# Antibody swaps against a B box-type domain-containing protein

Target, a B box-type domain-containing protein from Pentapetalae: MEGGGGCGVKPAWLERLTAEESFFAVCGAHQRRRKKNEKNIFCLLCCQSFCPHCLPSHQSHPLLQVRRYVYQDVIRLDDLEKLIDCSYIQPYTINSAKVIFLNQRTQSRSSCKGSANYCFTCDRILQAPHSFCSLSCKVSLCSCTSILIF

Starting Fv, with heavy (HC) and light (LC) chains each numbered sequentially: VH: EVQLLESGGGVVQPGGSLRLSCAASGFTISRFRMNWVRQAPGRGLEWVSAISSYDGSTYYADSVKGRFTISRDNSKNTLYLQMNSLRAEDTAVYYCAKYMILWISPYELGYGDYWGQGTLVTVSS VL: DIVMTQSPLSLPVTPGEPASISCRSSQSPVDTITLTFLDWYLQKPGQSPQLLIYLLFARFSGVPDRFSGSGSGTDFTLKISRVEAEDVGVYYCMQDDDYTYTFGQGTRLEIK

Computed backbone of the complex, before any changes:
């Protein structure tokens, strides 16, 4: 349970955060509540998502709020940069705050070939000098491998 | 290796101004959240200010809002703290600190918790 | 405004014996979504602060396993299972709350 925050060793919560499929799903324990019953908070200690009504179960735990923009989950860059290196992930401005997308987005319209700048993981077109379209793309590439290099 | 080197401290009268500098080497400051933390003589640590990576959003402790301005010059890899309208209670050693990063890719420097040695600011009449 | 209150403020300890430092936050996070992270720092005499524990419980790289952190609600604890001479210094808790930081007032650990 001890943290092992060395270079090249990812915290377990980071992999769980990017793999979490239930953000904004209705919380089973609070589904009869009509407001704030969607799972939009991630606990770094428990490695689980939960709704705001579950906050008392996670008092003093380190938490991250996940926000939804146009059917996609985002995290404020200022929140995440306290924890991990977000370099080369393309940010976006939403409601006057910088955010990054949690996961890649399926984009059917490829604008082009040639010398455009692409996400290293999913090939989405990005603005230079960024290399990743989302947190999960950076996390997945860095776990794949130094093997790709040796 | 990562190094942070503060400078610009000195003795100043109340109401005066100073600009602190923190020269960084071994990592690119614009990629990390950077902080100023101070410690009055014989007292504990007090957070003063931060500047976010990327867009440069700035944050201040209530005790310094409106008087201090954090900034950086990416071409010089240097963090600054402009201190105006100084008061006796601003007397402290000022540390430049890179906030701890739990994980970076293996191709990059900047992992860890780094603090400079501090620079002394004395506000006295 | 969050206030972090540490106790004790002075902690003389015989080498080889355990030590425990408490930190209490004035703010309860129960009904708000806050980005609250609790860290512990050690400042050895004449040195800059160094990180010991982050995210409530996780040891920073190179920190011996005799250090452990825990907490519940607004109460947090740093424990040292067997104090060594090199552990002398001032210990600070720090709460990271919504882009600002608040340190406790410090606990001076000394060998008696």
């Amino acid at each position: 349970m001890e943290g092992g925050g060395g270079c090249g060793v990812k915290p377990a919560w980071l992999e769980r955060l990017t793999a979490e499929e239930s953000f904004f799903a209705v919380c089973g324990a609070h589904q009869r509540r009509r407001k704030k019953n969607e799972k939009n908070i991630f606990c770094l200690l428990c490695c689980q998502s939960f709704c705001p009504h579950c906050l008392p179960s996670h008092q003093s735990h380190p938490l991250l709020q996940v926000r939804r923009y146009v059917y996609q989950d985002v995290i404020r860059l200022d929140d995440l940069e306290k924890l991990i290196d977000c370099s080369y992930i393309q940010p976006y401005t939403i409601n006057s705050a910088k955010v990054i997308f949690l996961n890649q987005r399926t984009q059917s319209r490829s604008s082009c070939k040639g010398s455009a700048n692409y996400c290293f993981t999913c090939d989405r077109i990005l603005q230079a000098p960024h290399s990743f379209c989302s947190l999960s793309c950076k996390v997945s590439l860095c776990s794949c491998t130094s093997i790709l290099i040796f | 290796e990562v190094q942070l080197l503060e400078s610009g401290g000195g003795v100043v009268q109340p109401g005066g101004s100073l600009r602190l500098s923190c020269a960084a080497s071994g990592f690119t400051i614009s990629r990390f959240r950077m902080n100023w933390v101070r410690q009055a003589p014989g007292r504990g640590l007090e957070w003063v200010s931060a500047i976010s990576s990327y867009d440069g959003s700035t944050y201040y402790a209530d005790s310094v809002k409106g008087r201090f301005t954090i900034s950086r010059d990416n071409s010089k890899n240097t963090l600054y703290l402009q201190m105006n309208s100084l008061r006796a209670e601003d007397t402290a050693v000022y540390y430049c600190a890179k906030y701890m990063i739990l994980w970076i890719s293996p191709y990059e420097l900047g992992y860890g918790d780094y603090w400079g040695q501090g620079t002394l600011v004395t506000v006295s009449s | 405004d969050i206030v972090m209150t540490q106790s004790p403020l002075s902690l003389p300890v015989t080498p080889g014996e355990p030590a425990s430092i408490s930190c209490r936050s004035s703010q309860s996070p129960v009904d708000t979504i806050t980005l609250t992270f609790l860290d512990w720092y050690l400042q050895k005499p004449g040195q800059s602060p160094q990180l010991l524990i982050y995210l409530l419980f996780a040891r920073f790289s190179g920190v011996p396993d005799r250090f452990s952190g825990s907490g519940s609600g607004t109460d947090f604890t740093l424990k040292i299972s067997r104090v060594e001479a090199e552990d002398v210094g001032v210990y600070y808790c720090m709460q990271d709350d919504d882009y600002t930081y608040t340190f406790g007032q410090g606990t001076r650990l000394e060998i008696k």

Every structure and binding effect here is computed, not measured.

## Mutant 1

Problem: What do HC I104→G, HC Y111→E and LC L35→V do to the starting design?

Solution: The mutant ranks better and becomes the working design. LC V35 keeps leucine's contact with target L64 and adds L63. HC G104 gives up packing against target D85, perhaps relieving crowding, while HC 111 loses only a glancing contact. No single swap can be credited.

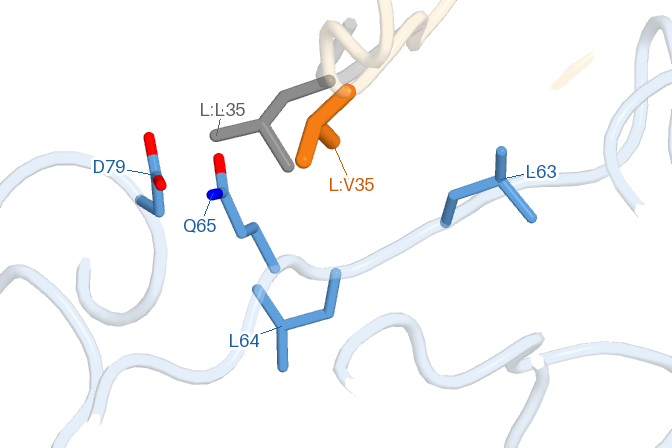
LC L35→V beside target L63, L64, Q65 and D79, with the old side chain gray, the new orange and the target blue. These views use one predicted model apiece and draw its polar contacts as dashes; some don't hold up in repeat predictions, and the text doesn't count them.

## Mutant 2

Problem: How do HC R33→E, S53→Y and L102→I fare?

Solution: Predicted affinity falls sharply, and no reliable complex emerges. HC R33 forms salt bridges with target D78 and E81, which glutamate would probably repel. The other swaps may disturb hydrogen bonds from HC S53 to target E81 and from HC L102's backbone to target L83.

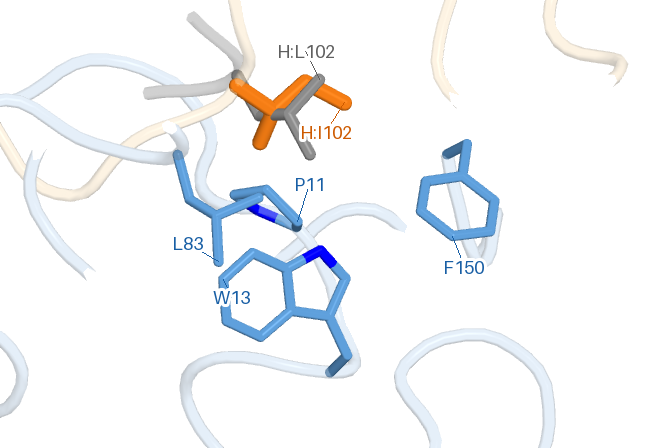
HC L102→I, overlaid on the earlier pose, near target P11, W13, L83 and F150.

## Mutant 3

Problem: What follows from HC M100→P and E108→G?

Solution: A predicted gain, and both are kept. HC 100 only grazes target K82, before and after, and HC 108 has no lasting contact. The effect may come through CDR-H3's shape: HC L102 now reaches target P11, and HC G104 gains a backbone hydrogen bond with target C7.

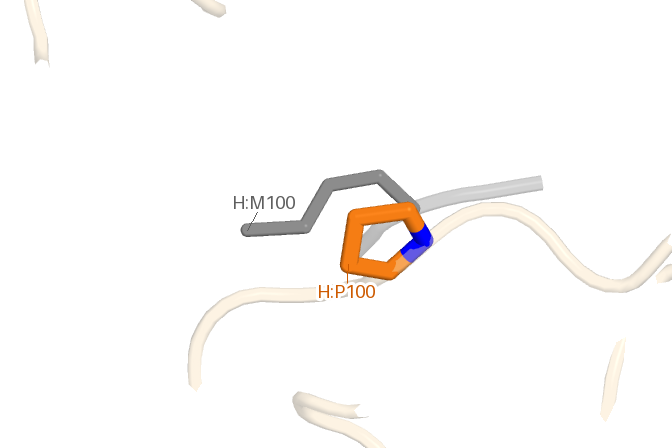
HC M100→P, with no target residue near enough to draw.

## Mutant 4

Problem: Where do HC R31→S, D55→N and G104→D rank?

Solution: Far worse than the working design. Serine loses HC R31's salt bridge to target D85. HC D104 presses a negative charge against that same aspartate and loses glycine's backbone bonds to target C7 and K138. Both changes plausibly hurt, even though HC N55 removes a like-charge pairing with target D78.

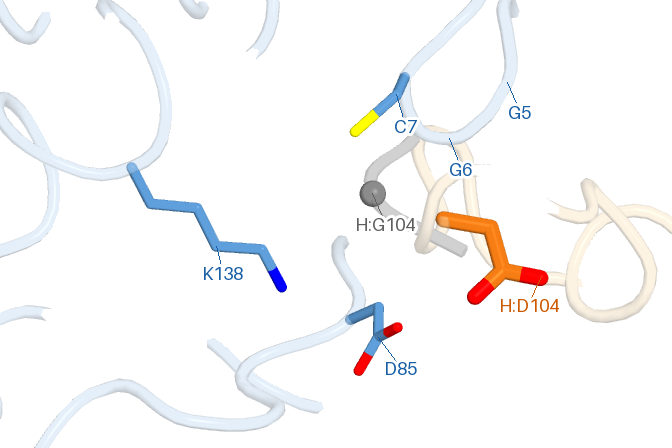
HC G104→D among target G5, G6, C7, D85 and K138.

## Mutant 5

Problem: What happens with HC S105→N, HC E111→D and LC L55→D?

Solution: The predicted loss is large, with no dependable pose. LC L55 rests on target P62 and L83, a nonpolar patch likely to disfavor aspartate. HC S105's hydrogen bond to target D85 is also at risk, whereas HC E111 has little contact to lose.

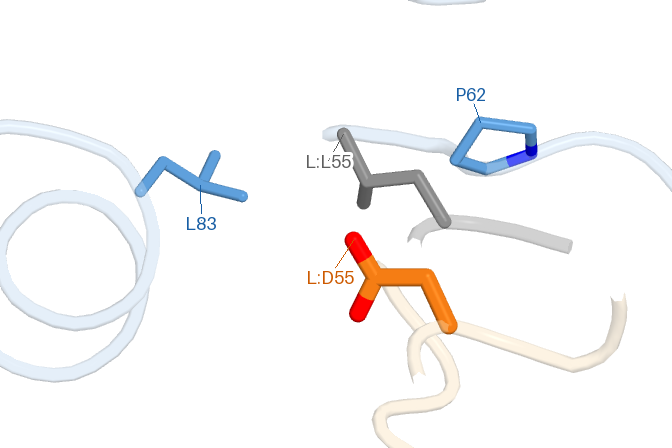
LC L55→D beside target P62 and L83.

## Mutant 6

Problem: How does a mutant with HC G104→T, LC F57→L and LC Y99→D compare?

Solution: It underperforms in silico. HC T104 trades glycine's backbone bonds for packing against target D85, and neighboring HC S105 loses its hydrogen bond there. LC L57 still meets target L45. LC D99 replaces tyrosine's hydrogen bonds with salt bridges to target R76 and K82, but lies near acidic D78. The blame cannot be apportioned.

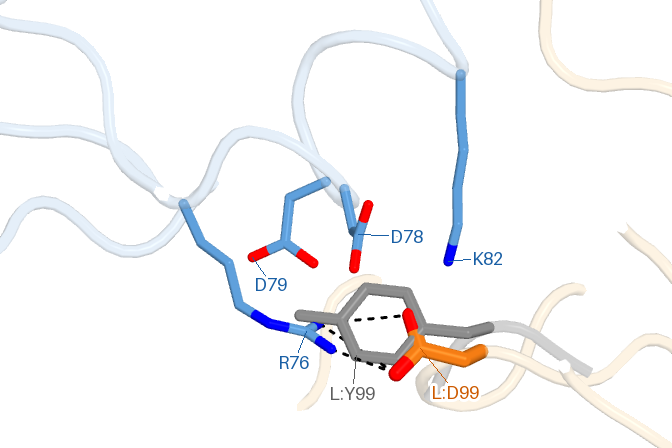
LC Y99→D among target R76, D78, D79 and K82.

## Mutant 7

Problem: What is the effect of HC R33→G, HC P100→R and LC I33→R?

Solution: The mutant ranks far worse, and its placement is uncertain. Glycine cannot maintain HC R33's salt bridge to target E81. LC I33 nestles against target I41, L55 and Q65, a largely nonpolar site that may reject arginine. HC R100 could also repel target K82.

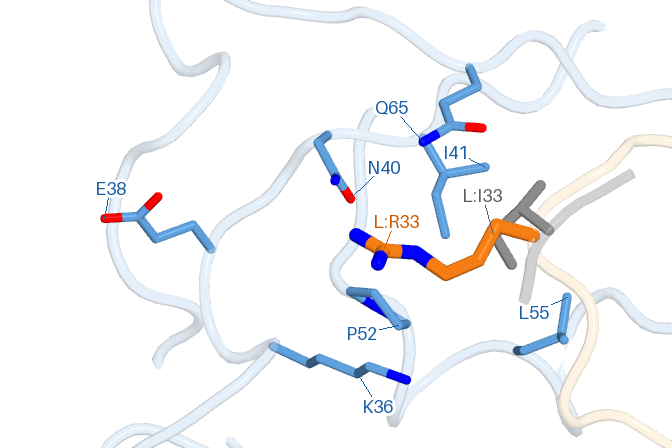
LC I33→R, overlaid on the earlier pose, with target residues including I41, L55 and Q65.

## Mutant 8

Problem: What do HC L102→I, HC W103→F and LC F37→Y yield?

Solution: A large predicted loss, without a credible pose. HC W103 contacts target P11, L14, I84, V139 and C142, among others, and hydrogen-bonds to target G8's backbone. Phenylalanine is smaller and lacks that donor. Branching at HC 102, or an LC 37 hydroxyl beside target P62 and L83, may also fit poorly.

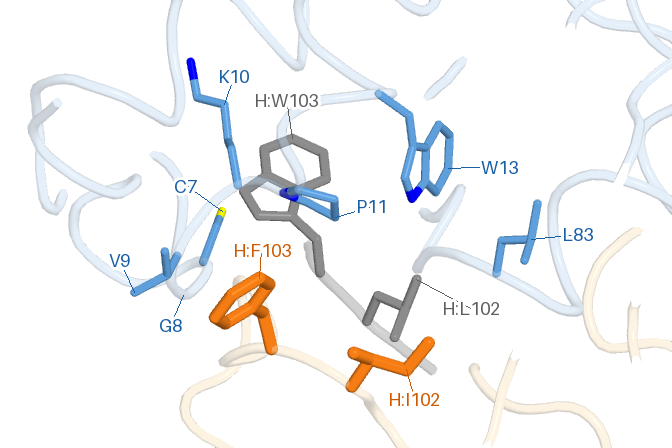
HC W103→F and L102→I, overlaid on the earlier pose, near target C7 to P11, W13 and L83.

## Mutant 9

Problem: How does predicted affinity respond to HC D55→L, HC W103→D and LC D96→N?

Solution: It falls steeply, leaving no trustworthy complex. Aspartate would put a small, charged group in HC W103's largely hydrophobic site, and neutral LC N96 cannot keep the salt bridge to target K82. Any relief from removing HC D55's charge near target D78 appears outweighed.

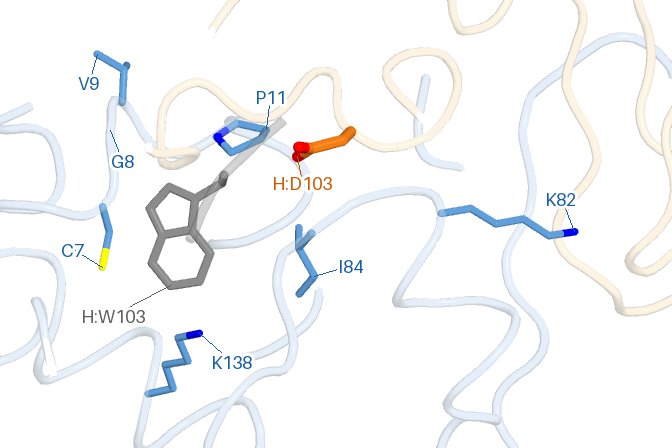
HC W103→D, overlaid on the earlier pose, with target residues including P11, I84 and K138.

## Mutant 10

Problem: What comes of HC S52→G, HC I101→V and LC T36→N?

Solution: This mutant outperforms the working design in silico and replaces it. HC V101 covers target L83, I84 and D85 as isoleucine does, and the other two positions remain marginal. HC F32 gains contact with target D85, and HC D55 no longer crowds target D78, but the contacts offer no clear explanation.

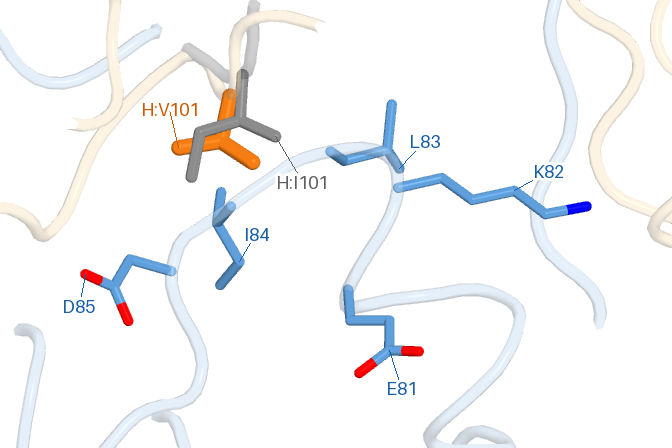
HC I101→V alongside target E81 to D85.

## Mutant 11

Problem: Where do HC P106→G and Y107→S leave the ranking?

Solution: About level, so the working design stays. HC 106 only skims the target either way, and serine drops HC Y107's contact with target G4. These side chains seem to matter little. HC G104's bond to target C7 also disappears without evident cost.

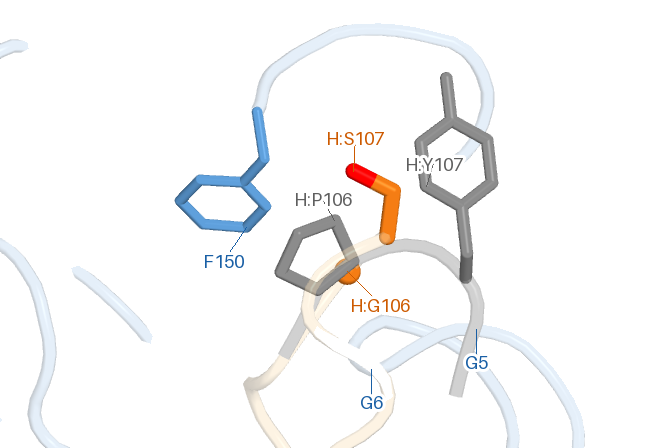
HC Y107→S and P106→G near target G5, G6 and F150, with the old binder overlaid on the new pose.

## Mutant 12

Problem: How do HC Y107→S, HC L109→E and LC Y99→D perform?

Solution: Predicted affinity rises, and all three carry forward. LC D99 exchanges tyrosine's packing and hydrogen bonds for a salt bridge with target R76, while LC F37 picks up target L44. These may offset the like charges placed near target D78 and D79 by LC D99, and near target D85 by HC E109. HC S107 again loses contact. Since LC D99 also appears in mutant 6, its companions evidently matter.

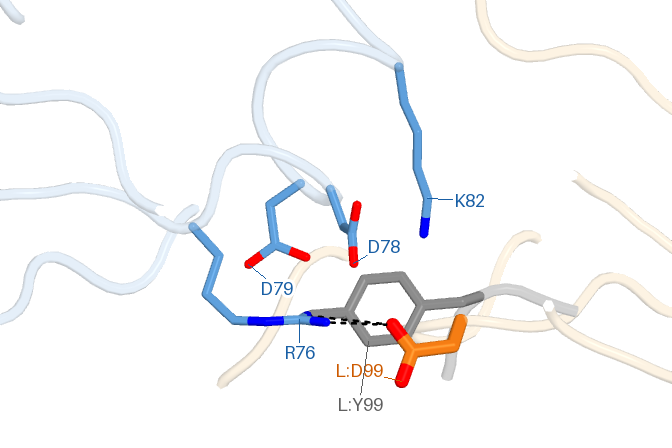
LC Y99→D facing target R76, D78, D79 and K82.

## Mutant 13

Problem: What results from HC S53→R and S57→T?

Solution: The pair ranks worse. HC R53 replaces serine's hydrogen bonds to target E81 with a salt bridge and reaches target C86's backbone. HC T57 gains a hydrogen bond to target K98. These contacts do not explain the loss, though HC F32 and R33 stop packing against target D85 and K82, respectively.

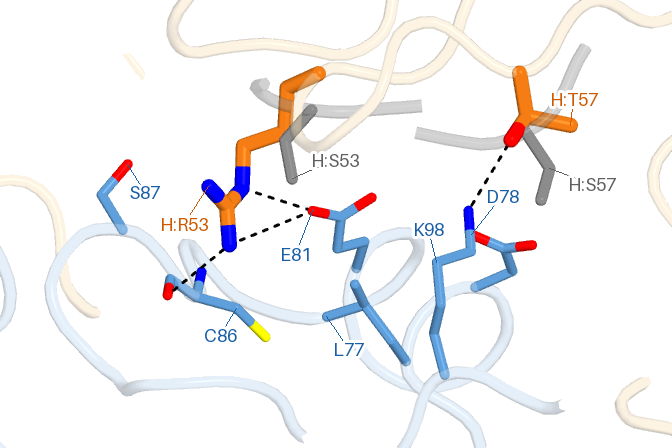
HC S53→R and S57→T with target residues including D78, E81, C86 and K98.

## Mutant 14

Problem: What do HC V101→L, HC G104→I and LC F37→N bring?

Solution: A predicted loss. Small, polar LC N37 surrenders phenylalanine's packing against target L44, P62, K82 and L83. HC I104 leans on target D85 and forfeits glycine's backbone bonds. Either could be responsible, while HC L101 retains valine's partners.

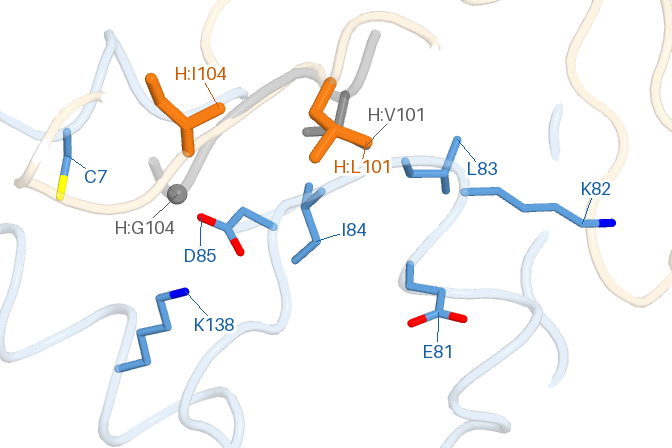
HC V101→L and G104→I near target C7, E81 to D85, and K138.

## Mutant 15

Problem: How do HC G110→E, LC F57→P and LC A58→G compare with the working design?

Solution: Predicted affinity is essentially unchanged, and the swaps are not kept. LC P57 still touches target L45, suggesting that this contact needs no aromatic ring. LC 58 stays out of contact. HC E110 comes near target D85 as HC E109 leaves it, perhaps an even trade.

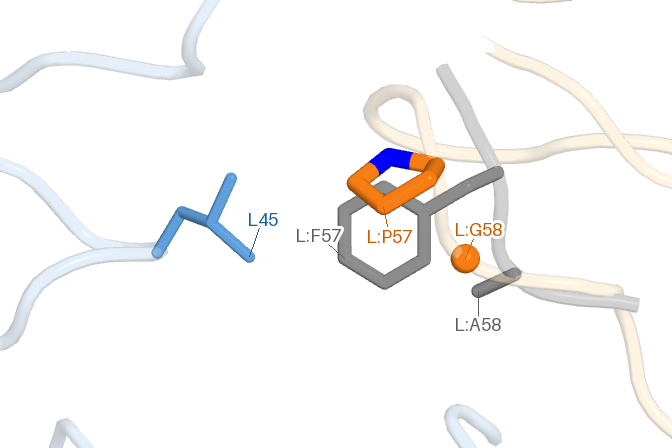
LC F57→P and A58→G beside target L45.

## What this target wants

Mutant 12 is the best overall and ranks far better than the start. It carries HC S52→G, M100→P, I101→V, I104→G, Y107→S, E108→G, L109→E and Y111→E, plus LC L35→V, T36→N and Y99→D.

Final sequence: VH: EVQLLESGGGVVQPGGSLRLSCAASGFTISRFRMNWVRQAPGRGLEWVSAIGSYDGSTYYADSVKGRFTISRDNSKNTLYLQMNSLRAEDTAVYYCAKYPVLWGSPSGEGEGDYWGQGTLVTVSS VL: DIVMTQSPLSLPVTPGEPASISCRSSQSPVDTITVNFLDWYLQKPGQSPQLLIYLLFARFSGVPDRFSGSGSGTDFTLKISRVEAEDVGVYYCMQDDDDTYTFGQGTRLEIK

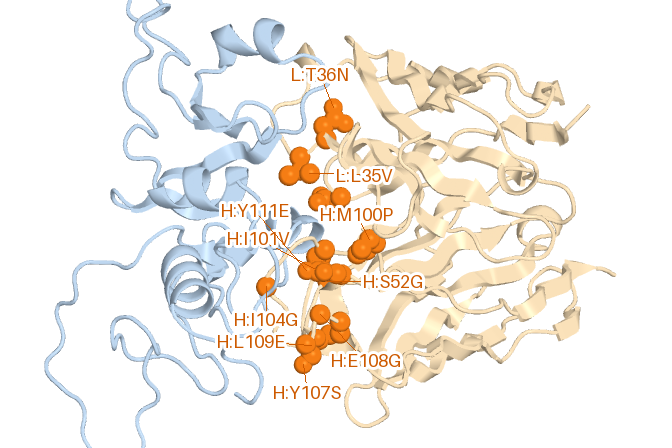
The final complex, with the target pale blue, the binder pale orange and side chains changed from the start as orange spheres.

The predictions favor a hydrophobic CDR-H3 core of HC V101, L102 and W103, with backbone bonds to target L83 and D85, followed by glycine at HC 104. They also favor nonpolar LC I33, V35, F37 and L55 over target I41, P62, L64 and L83. Around these sit polar partners: HC R31 for target D85, HC R33 and S53 near target E81, LC D96 for target K82 and LC D99 for target R76. HC 106, HC 107 and LC 57 appear tolerant.

Because swaps always come in groups, individual preferences remain inferences. The predictions disfavor shrinking HC W103, enlarging HC G104, putting polar or charged groups on the nonpolar patches, and removing the CDR-H1 arginines.